# Nanobody substitutions at the surface of a Limnohabitans stress responsive protein

The target was a stress responsive protein from Limnohabitans, possibly represented here by a single domain. The binding site lay mainly on helices and combined a hydrophobic patch with charged and polar residues.

Target sequence: MIRHIVMWNLHEQAEGADKATNLEKAKALLLSCAQVVPGIRTFEVATATPGMDCTNDLVLHMLLDDAQVLAAYQNHPQHVAIKPFMKAVVKERRCMDFNVE

Starting nanobody (VHH) sequence: QVQLQESGGGLVQAGGSLRLSCAASGSISFIILSGWYRQAPGKQRELVAAILFDGKLSYANSVKGRFTISRDNAANTVYLQMNSLKPEDTAVYYCNVFVLDSRGGVLDYWGQGTQVTVSS

A model of the two together, with the target as the first chain:
């Protein structure tokens, strides 16, 4: 199986809105992609918890059957459709994919 | 392509209630999020309440237990029931409908705003 972890920092202002607004919208867009392909086992999206020592604003955590499922997710038309908004509001993106038992 | 019609604002005494409505019409694809934001004079626009495509609800801490968001999918209408109103709830309330279209990308619709004034 593959774990897919992405963390983002967002711009303070983008797309005519502040970061708090854009975090809720980005989270909702990501959640809308949770079931676009078979073989996604876990799909979690969260914003940083207040009071924790967080360096990022938003996290996606996925567990997928294999790399072919990950590619199908990333190339799905609905996922492609959210990219322009994500790119416009995201200041920094970090991604790590790794095998798990 | 989407038009928003807001209604239900006005003047109300503290402790009173109002119900805001936002009807969406036109070509509506997939609604990701519908909700209400407010802006008081000299303050930034803030989220009041939102309902996601999967039915999950989000509320500002200042309105929890007093305000209720709901949606009528057949009418493409979102409601905000505002109970136990306080003078600090005085603001312009904006409807927001956030749409995902796999061919057209993300579309962000805002209403013109409706004034809510709560007198002490």
């Amino acid at each position: 199986m593959i774990r897919h972890i992405v963390m983002w920092n967002l711009h303070e202002q983008a797309e005519g809105a502040d970061k708090a607004t854009n975090l809720e919208k980005a989270k909702a867009l990501l959640l809308s992609c949770a079931q676009v392909v078979p073989g996604i086992r876990t799909f979690e999206v969260a914003t940083a918890t207040p009071g924790m020592d967080c360096t990022n604003d938003l996290v996606l955590h996925m567990l997928l059957d294999d790399a072919q499922v990950l590619a199908a997710y990333q190339n799905h038309p609905q996922h492609v459709a959210i990219k322009p908004f994500m790119k416009a509001v995201v200041k920094e993106r970090r991604c790590m994919d790794f095998n798990v038992e | 392509q989407v038009q928003l019609q807001e209604s239900g604002g006005g003047l109300v005494q503290a402790g009173g209630s109002l119900r805001l409505s936002c009807a969406a019409s036109g070509s509506i694809s997939f609604i990701i999020l519908s909700g209400w934001y407010r802006q008081a004079p000299g303050k930034q626009r803030e989220l009041v309440a939102a309902i996601l495509f999967d039915g999950k609800l989000s509320y500002a801490n200042s309105v929890k237990g007093r305000f209720t968001i709901s949606r009528d999918n057949a009418a493409n209408t979102v409601y905000l029931q505002m109970n136990s109103l306080k003078p600090e709830d005085t603001a312009v309330y904006y409807c927001n409908v956030f749409v995902l279209d796999s061919r057209g990308g993300v579309l962000d619709y805002w209403g013109q705003g409706t004034q809510v004034t709560v007198s002490s």

Numbering is sequential along each chain and follows no antibody scheme. Every structure, and every gain, loss or lack of change in binding, was computed rather than measured.

Initially, binder Ile32 (CDR1) and Phe98, Leu100 and Val106 (CDR3) clustered around target Leu29, while binder Phe53 (CDR2) lay against target Leu31 and Ser32. Target Lys25 formed a hydrogen bond with binder Asn96 and a salt bridge with binder Asp108. Each variant was made from the working design, which began as the starting nanobody and was replaced only after a predicted improvement.

## 1. Binder positions 52, 58, 98 and 100

The substitutions were leucine 52 to tryptophan, serine 58 to asparagine, phenylalanine 98 to tyrosine and leucine 100 to methionine. Leu52 and Ser58, in CDR2, had grazed target Ala28 and Glu24, respectively. Phe98 had rested on target Lys25, Leu29 and Phe85, and Leu100 on target Leu29, Gln78, Ala81 and Ile82.

In this variant, the binder's predicted hold on the target was much weaker. No reliable pose emerged. Crowding by tryptophan or burial of the tyrosine hydroxyl may have contributed.

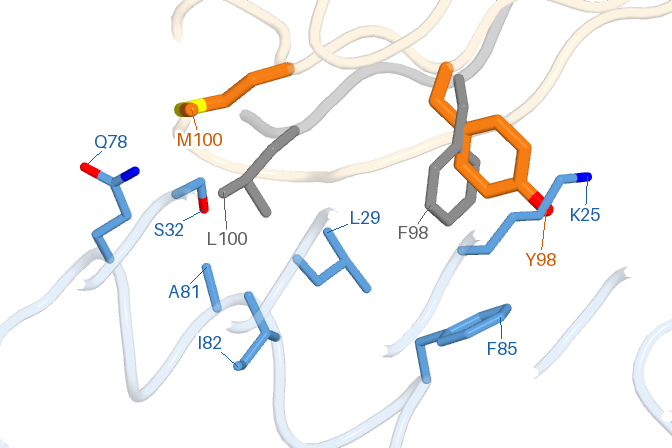
Leucine 100 to methionine and phenylalanine 98 to tyrosine, overlaid on the working design's pose, with old side chains gray, new ones orange and target residues, including Lys25, Leu29 and Phe85, blue. In every panel, a dashed line is a polar contact in that particular model; the discussion ignores those that don't recur across predictions.

## 2. Binder positions 32, 100, 102 and 105

This variant combined isoleucine 32 to glycine, leucine 100 to glutamate, serine 102 to glycine and glycine 105 to serine. Ile32 had covered target Ala28 and Leu29, and Leu100 the patch around target Ile82. CDR3 residues Ser102 and Gly105 had brushed target Ala81.

By the model's reckoning, it was a far weaker binder than the working design. Its placement was uncertain. Removing one hydrophobic side chain and charging another plausibly left target Leu29 poorly covered.

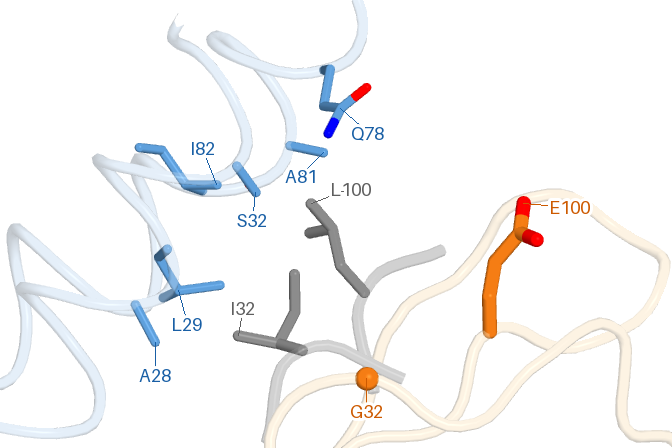
Leucine 100 to glutamate and isoleucine 32 to glycine, overlaid on the working design's pose near target Ala28, Leu29 and Ile82.

## 3. Binder position 53

Phenylalanine 53 to asparagine replaced the ring lying against target Leu31 and Ser32.

Placed in the working design, the substitution appeared strongly unfavorable to predicted binding. No dependable complex was obtained. A small polar amide probably could not replace the ring's broad nonpolar surface.

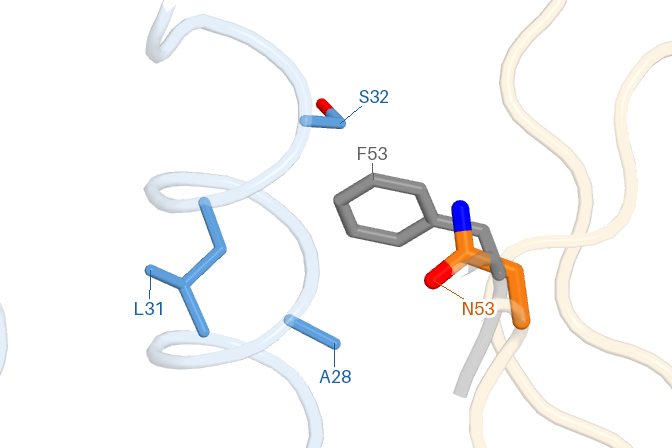
Phenylalanine 53 to asparagine beside target Ala28, Leu31 and Ser32.

## 4. Binder positions 32, 53, 100 and 102

Isoleucine 32 to histidine accompanied phenylalanine 53 to tyrosine, leucine 100 to glutamate and serine 102 to lysine. Ile32 and Leu100 had shared target Leu29, Phe53 had covered target Leu31, and Ser102 had skimmed target Pro77 and Ala81.

With these substitutions, engagement with the target was expected to be severely impaired. The pose was unresolved. Added polarity across the hydrophobic contacts was a likely cause, although no substitution was isolated.

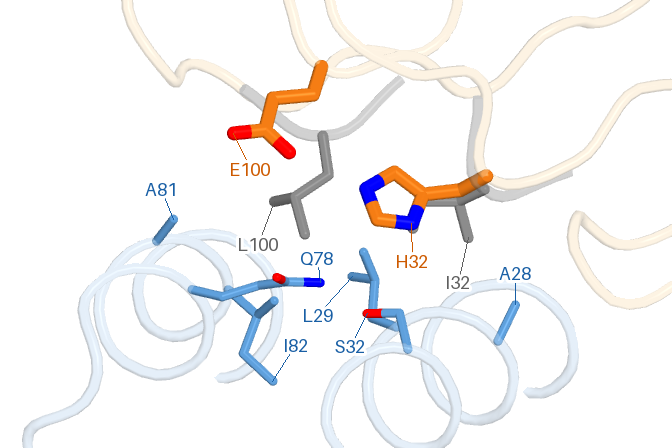
Isoleucine 32 to histidine and leucine 100 to glutamate, overlaid on the working design's pose near target Ala28, Leu29 and Ile82.

## 5. Binder position 108

Aspartate 108 to tyrosine altered the CDR3 residue that had formed the salt bridge with target Lys25.

The binder's computed hold on the target was much weaker, and it could not be placed reliably. Tyrosine is neutral and bulky, so lost charge pairing, crowding or both may have been responsible.

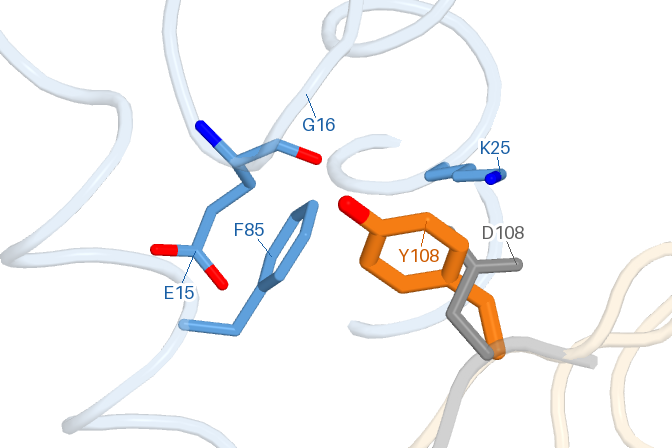
Aspartate 108 to tyrosine, overlaid on the working design's pose near target Glu15, Lys25 and Phe85.

## 6. Binder positions 53, 58, 106 and 108

The substitutions were phenylalanine 53 to asparagine, serine 58 to valine, valine 106 to alanine and aspartate 108 to glutamate. Phe53 had contacted target Leu31 and Ser32, and Ser58 had grazed target Glu24. Val106 had lain against target Leu29 and Phe85, while Asp108 paired with target Lys25.

The model judged this variant a weaker binder than the working design. With no trustworthy pose, contacts could not explain why the decline was milder than with Asn53 alone.

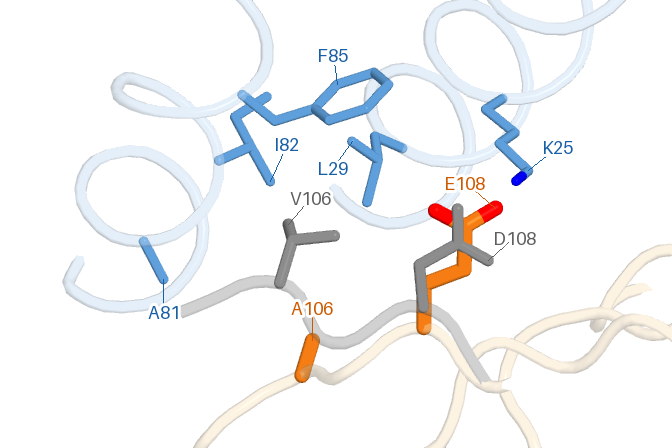
Valine 106 to alanine and aspartate 108 to glutamate, overlaid on the working design's pose near target Lys25, Leu29 and Phe85.

## 7. Binder positions 34, 106, 107 and 108

This variant carried serine 34 to methionine, valine 106 to proline, leucine 107 to glutamate and aspartate 108 to glutamate. Ser34 (CDR1) and Leu107 (CDR3) had made no persistent target contact. Val106 had touched target Leu29 and Phe85, and Asp108 target Lys25.

Together, the substitutions seemed highly unfavorable to modelled binding. No credible pose resulted. Three consecutive changes may have reshaped CDR3, but their effects could not be separated.

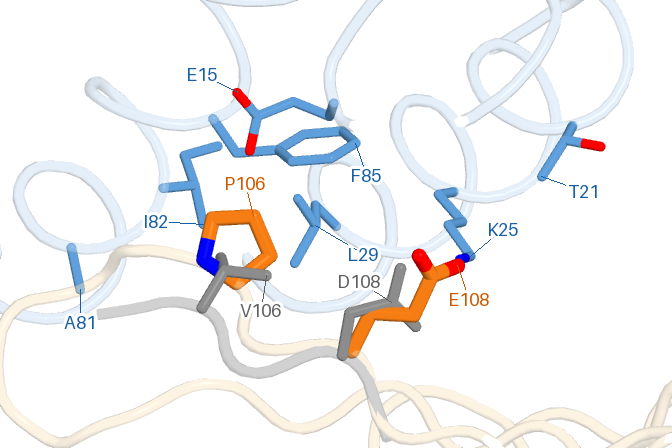
Valine 106 to proline and aspartate 108 to glutamate, overlaid on the working design's pose near target Lys25, Leu29 and Phe85.

## 8. Binder positions 102, 105, 106 and 108

Serine 102 to tyrosine and glycine 105 to glutamate were combined with valine 106 to proline and aspartate 108 to glutamate. Ser102 and Gly105 had bordered target Ala81, Val106 had met target Leu29 and Phe85, and Asp108 had paired with target Lys25.

Engagement with the target was predicted to be greatly impaired, and the binding mode was uncertain. Glu108, shared with variants 6 and 7, kept the charge but may have been too long for the salt bridge; it was not tested alone.

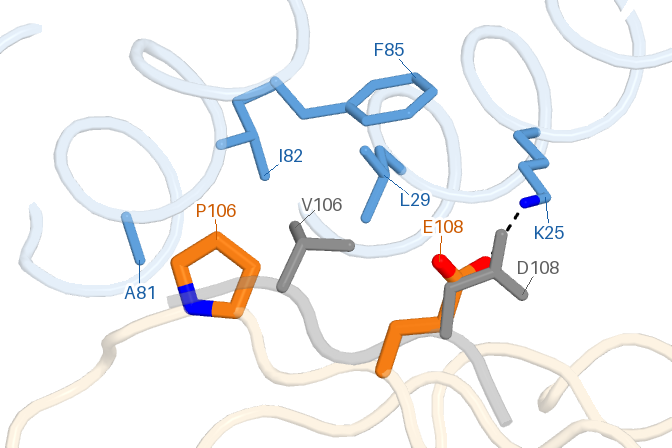
Valine 106 to proline and aspartate 108 to glutamate beside target Lys25, Leu29 and Phe85.

## 9. Binder position 102

Serine 102 to arginine changed a residue in marginal contact with target Pro77 and Ala81.

The binder's predicted hold was essentially unchanged, and the substitution was not retained. Arg102 only brushed target His76, Gln78 and Ala81. At this edge of the interface, a long charged side chain could probably remain in solvent, gaining and costing little.

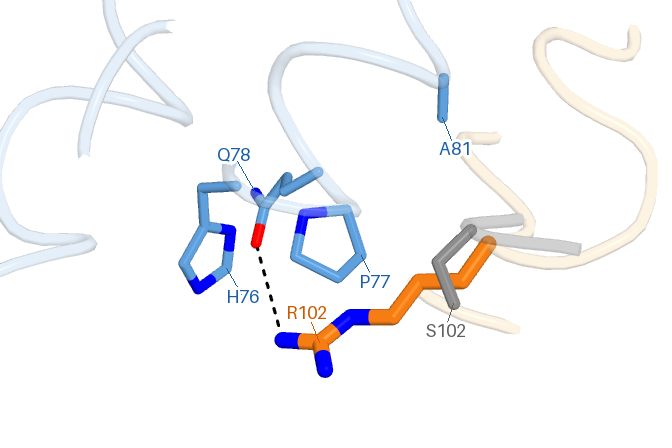
Serine 102 to arginine beside target His76, Pro77, Gln78 and Ala81.

## 10. Binder position 100

Leucine 100 to isoleucine reshaped the side chain seated among target Leu29, Gln78, Ala81 and Ile82.

By the model's estimate, the variant was a weaker binder than the working design. Ile100 kept the other contacts but no longer rested on target Ala81. The two residues are isomers, so branching nearer the backbone probably worsened the fit.

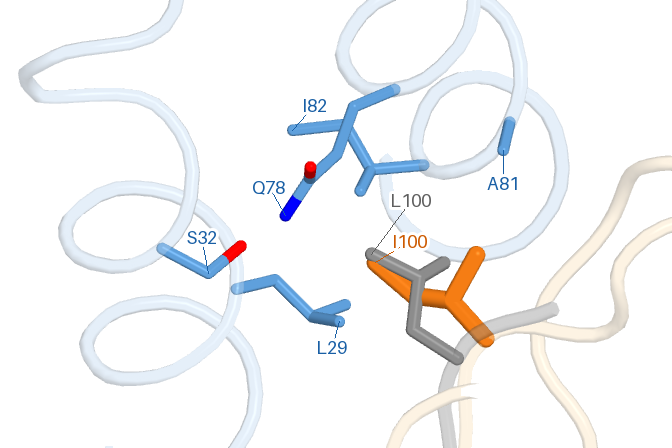
Leucine 100 to isoleucine beside target Leu29, Gln78, Ala81 and Ile82.

## 11. Binder positions 30, 32, 58 and 98

The substitutions were phenylalanine 30 to leucine, isoleucine 32 to valine, serine 58 to glycine and phenylalanine 98 to asparagine. Phe30 (CDR1) had grazed target Ser32 and Gln78, and Ser58 target Glu24. Ile32 and Phe98 had both pressed against target Leu29.

In the working design, this set appeared very unfavorable to computed binding. No convincing pose was found. Shrinking both neighbors of target Leu29, and making one polar, may have undermined the hydrophobic core.

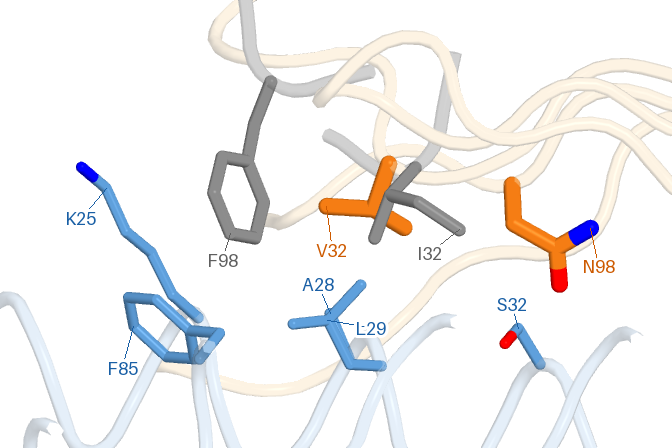
Isoleucine 32 to valine and phenylalanine 98 to asparagine beside target Ala28, Leu29 and Phe85.

## 12. Binder positions 53, 98, 101 and 102

This variant combined phenylalanine 53 to leucine, phenylalanine 98 to aspartate, aspartate 101 to methionine and serine 102 to tyrosine. Phe53 had covered target Leu31 and Ser32, and Phe98 target Lys25, Leu29 and Phe85. Asp101 and Ser102 had skimmed target Ala81.

With these changes, engagement was expected to be sharply impaired. The complex was poorly defined. Even near target Lys25, a carboxylate at 98 would probably be costly to bury against hydrophobic residues, though the other substitutions may have contributed.

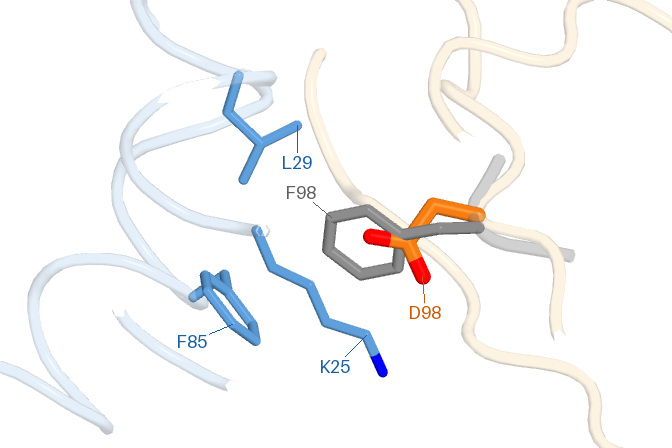
Phenylalanine 98 to aspartate, overlaid on the working design's pose near target Lys25, Leu29 and Phe85.

## 13. Binder position 98

Phenylalanine 98 to leucine replaced the ring spanning target Lys25, Leu29 and Phe85.

In this variant, the modelled hold on the target was weaker. Leu98 still met target Lys25 and Leu29 but lost Phe85, and the hydrogen bond from binder Asn96 to target Lys25 disappeared. Leucine apparently preserved hydrophobicity without supplying the ring's reach.

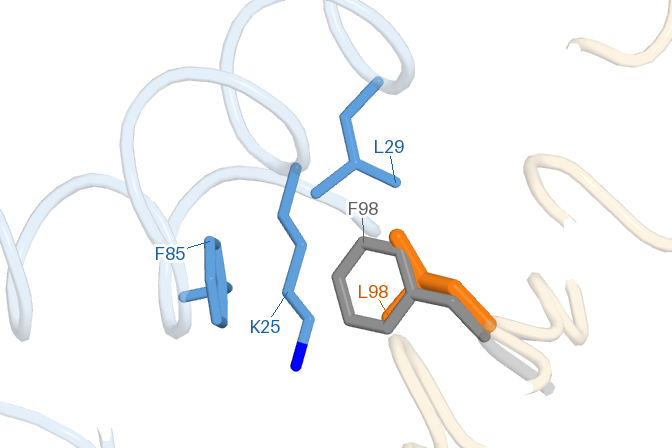
Phenylalanine 98 to leucine beside target Lys25, Leu29 and Phe85.

## 14. Binder positions 30, 54, 104 and 106

The substitutions were phenylalanine 30 to glycine, aspartate 54 to asparagine, glycine 104 to leucine and valine 106 to proline. Phe30 had brushed target Ser32 and Gln78, and Val106 had lain against target Leu29 and Phe85. Asp54 (CDR2) and Gly104 (CDR3) had lacked steady target contacts.

The model rated this variant a stronger binder, and it became the working design. Pro106 kept valine's contacts, Asn54 grazed target Leu31, and neither Gly30 nor Leu104 touched the target consistently. Binder framework residue Leu47 gained contact with target Glu24, while binder Asn96 lost its hydrogen bond to target Lys25.

Altered loop conformations may have improved the seating, but no single substitution could be credited. Pro106 had also occurred in variants 7 and 8, so its companions there, or its combination with them, probably caused those declines.

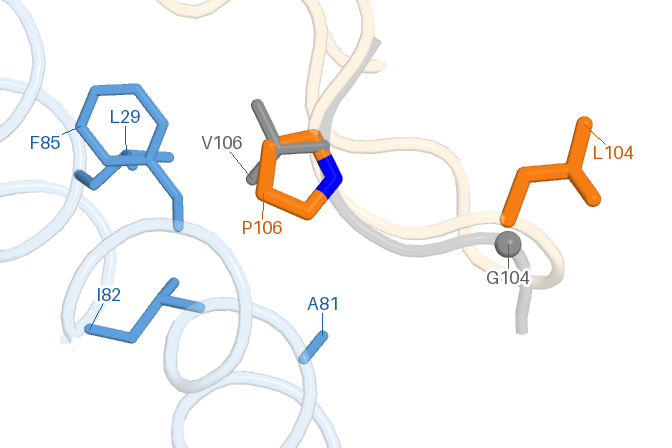
Valine 106 to proline and glycine 104 to leucine, with target Leu29, Ala81, Ile82 and Phe85.

## 15. Binder positions 32, 33, 53 and 98

Isoleucine 32 to valine accompanied leucine 33 to arginine, phenylalanine 53 to serine and phenylalanine 98 to glutamate. Ile32 and Phe98 had flanked target Leu29, Leu33 (CDR1) had grazed target Glu24 and Lys25, and Phe53 had covered target Leu31 and Ser32.

Placed in the new working design, these substitutions seemed strongly unfavorable to predicted binding. The pose was unreliable. Losing both rings was a plausible cause, since replacing either alone had already lowered predicted binding.

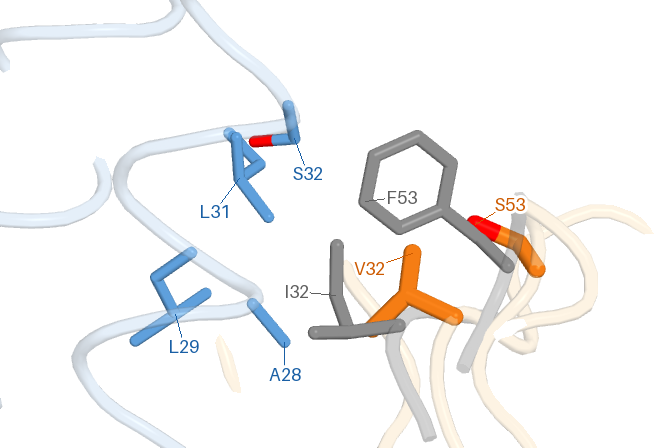
Phenylalanine 53 to serine and isoleucine 32 to valine, overlaid on the working design's pose near target Ala28, Leu29, Leu31 and Ser32.

## 16. Binder positions 52, 53, 105 and 108

This variant carried leucine 52 to lysine, phenylalanine 53 to tyrosine, glycine 105 to threonine and aspartate 108 to asparagine. Leu52 by then rested against target Ala28, and Phe53 against target Leu31 and Ser32. Gly105 had brushed target Ala81, and Asp108 had paired with target Lys25.

Engagement with the target was predicted to be badly impaired. No dependable placement emerged. Neutralizing the salt bridge partner and putting a charge beside target Ala28 may both have mattered.

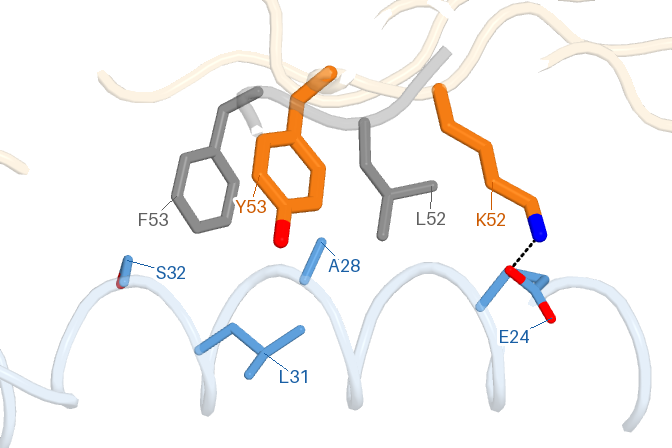
Phenylalanine 53 to tyrosine and leucine 52 to lysine beside target Glu24, Ala28, Leu31 and Ser32.

## 17. Binder position 53

Phenylalanine 53 to glycine removed the side chain covering target Leu31 and Ser32.

The binder's computed hold was much weaker, and its position was uncertain. Together with variant 3, this suggested that the ring's nonpolar bulk anchored CDR2, although glycine may also have loosened the loop.

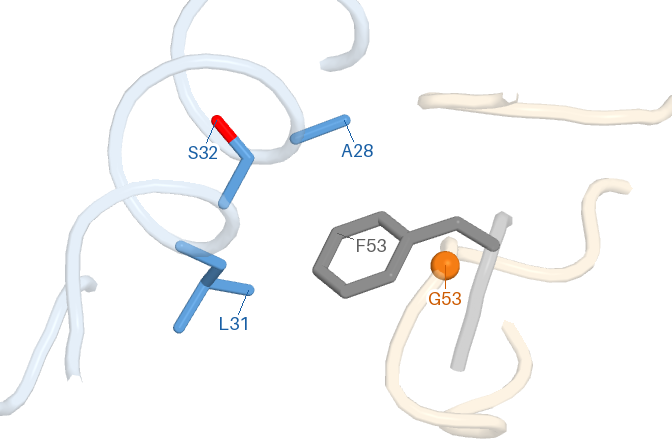
Phenylalanine 53 to glycine beside target Ala28, Leu31 and Ser32.

## 18. Binder position 100

Leucine 100 to phenylalanine enlarged the residue lodged among target Leu29, Gln78, Ala81 and Ile82.

By the model's reckoning, the variant was a far weaker binder than the working design. It yielded no reliable complex. The rigid ring probably overfilled a space that, as isoleucine had suggested, was sensitive to shape.

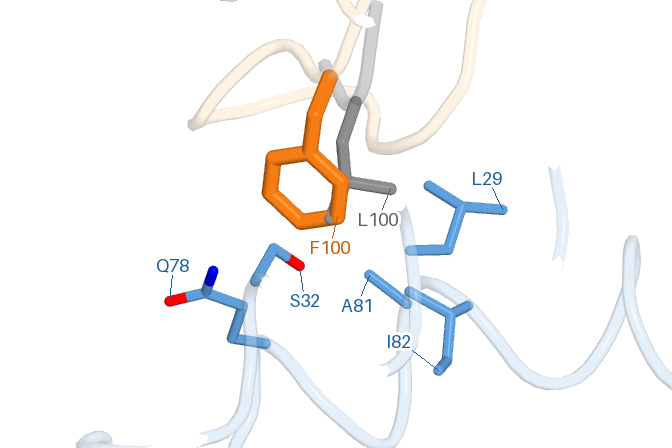
Leucine 100 to phenylalanine beside target Leu29, Gln78, Ala81 and Ile82.

## 19. Binder position 52

Leucine 52 to threonine shortened the side chain resting against target Ala28.

The substitution appeared favorable to predicted binding and was carried into the working design. Thr52 only grazed target Ala28, which binder Leu33 now pressed against, while binder Leu100 lost its close contact with target Gln78. The smaller residue may have let CDR1 settle onto the helix. This reading was consistent with the declines in variants carrying the larger tryptophan or lysine here, although those contained other changes.

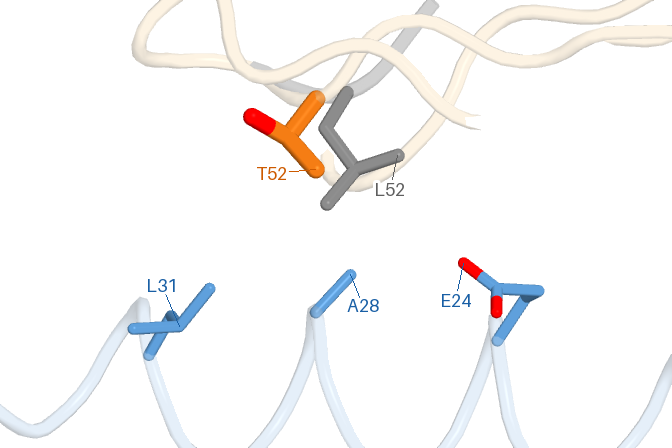
Leucine 52 to threonine beside target Glu24, Ala28 and Leu31.

## The final design and the target's preferences

Variant 19 was the best design overall, with far stronger predicted binding than the starting nanobody and a confidently modelled interface. It carried phenylalanine 30 to glycine, leucine 52 to threonine, aspartate 54 to asparagine, glycine 104 to leucine and valine 106 to proline.

Final sequence: QVQLQESGGGLVQAGGSLRLSCAASGSISGIILSGWYRQAPGKQRELVAAITFNGKLSYANSVKGRFTISRDNAANTVYLQMNSLKPEDTAVYYCNVFVLDSRLGPLDYWGQGTQVTVSS

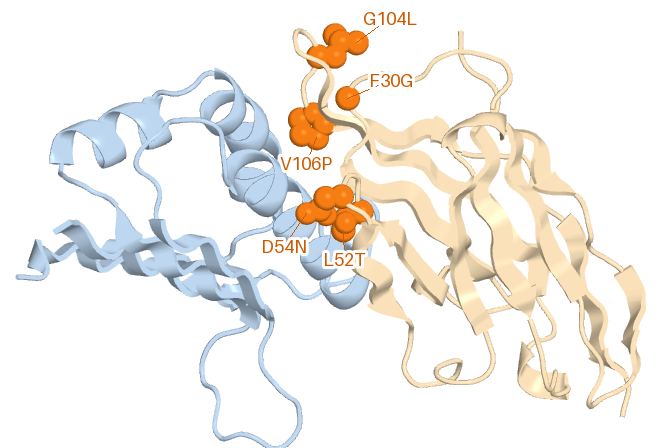
The whole final complex, with the target pale blue, the binder pale orange and side chains differing from the start as orange spheres.

The predictions favored a closely fitted hydrophobic core. Single substitutions supported keeping binder Phe53 against target Leu31 and Ser32, binder Phe98 across target Lys25, Leu29 and Phe85, and binder Leu100 among target Leu29, Ala81 and Ile82. Binder Ile32 and Leu33 covered target Ala28, and binder Pro106 met target Phe85, but these positions were not varied alone.

Around that core, the predictions favored aspartate at binder position 108, paired with target Lys25, and the compact threonine at 52. Binder position 102 tolerated arginine without benefit. The final model also placed binder Tyr37 against target Thr21 and binder Leu47 against target Glu24, with hydrogen bonds from binder Gln44 to target Gln13 and binder Ser58 to target Glu24; their individual importance was not established.

The predictions argued against smaller or polar replacements for the rings at binder positions 53 and 98, against changing the branching or bulk of Leu100, and against giving up the salt bridge at 108. Less directly, they disfavored new charges within the hydrophobic core.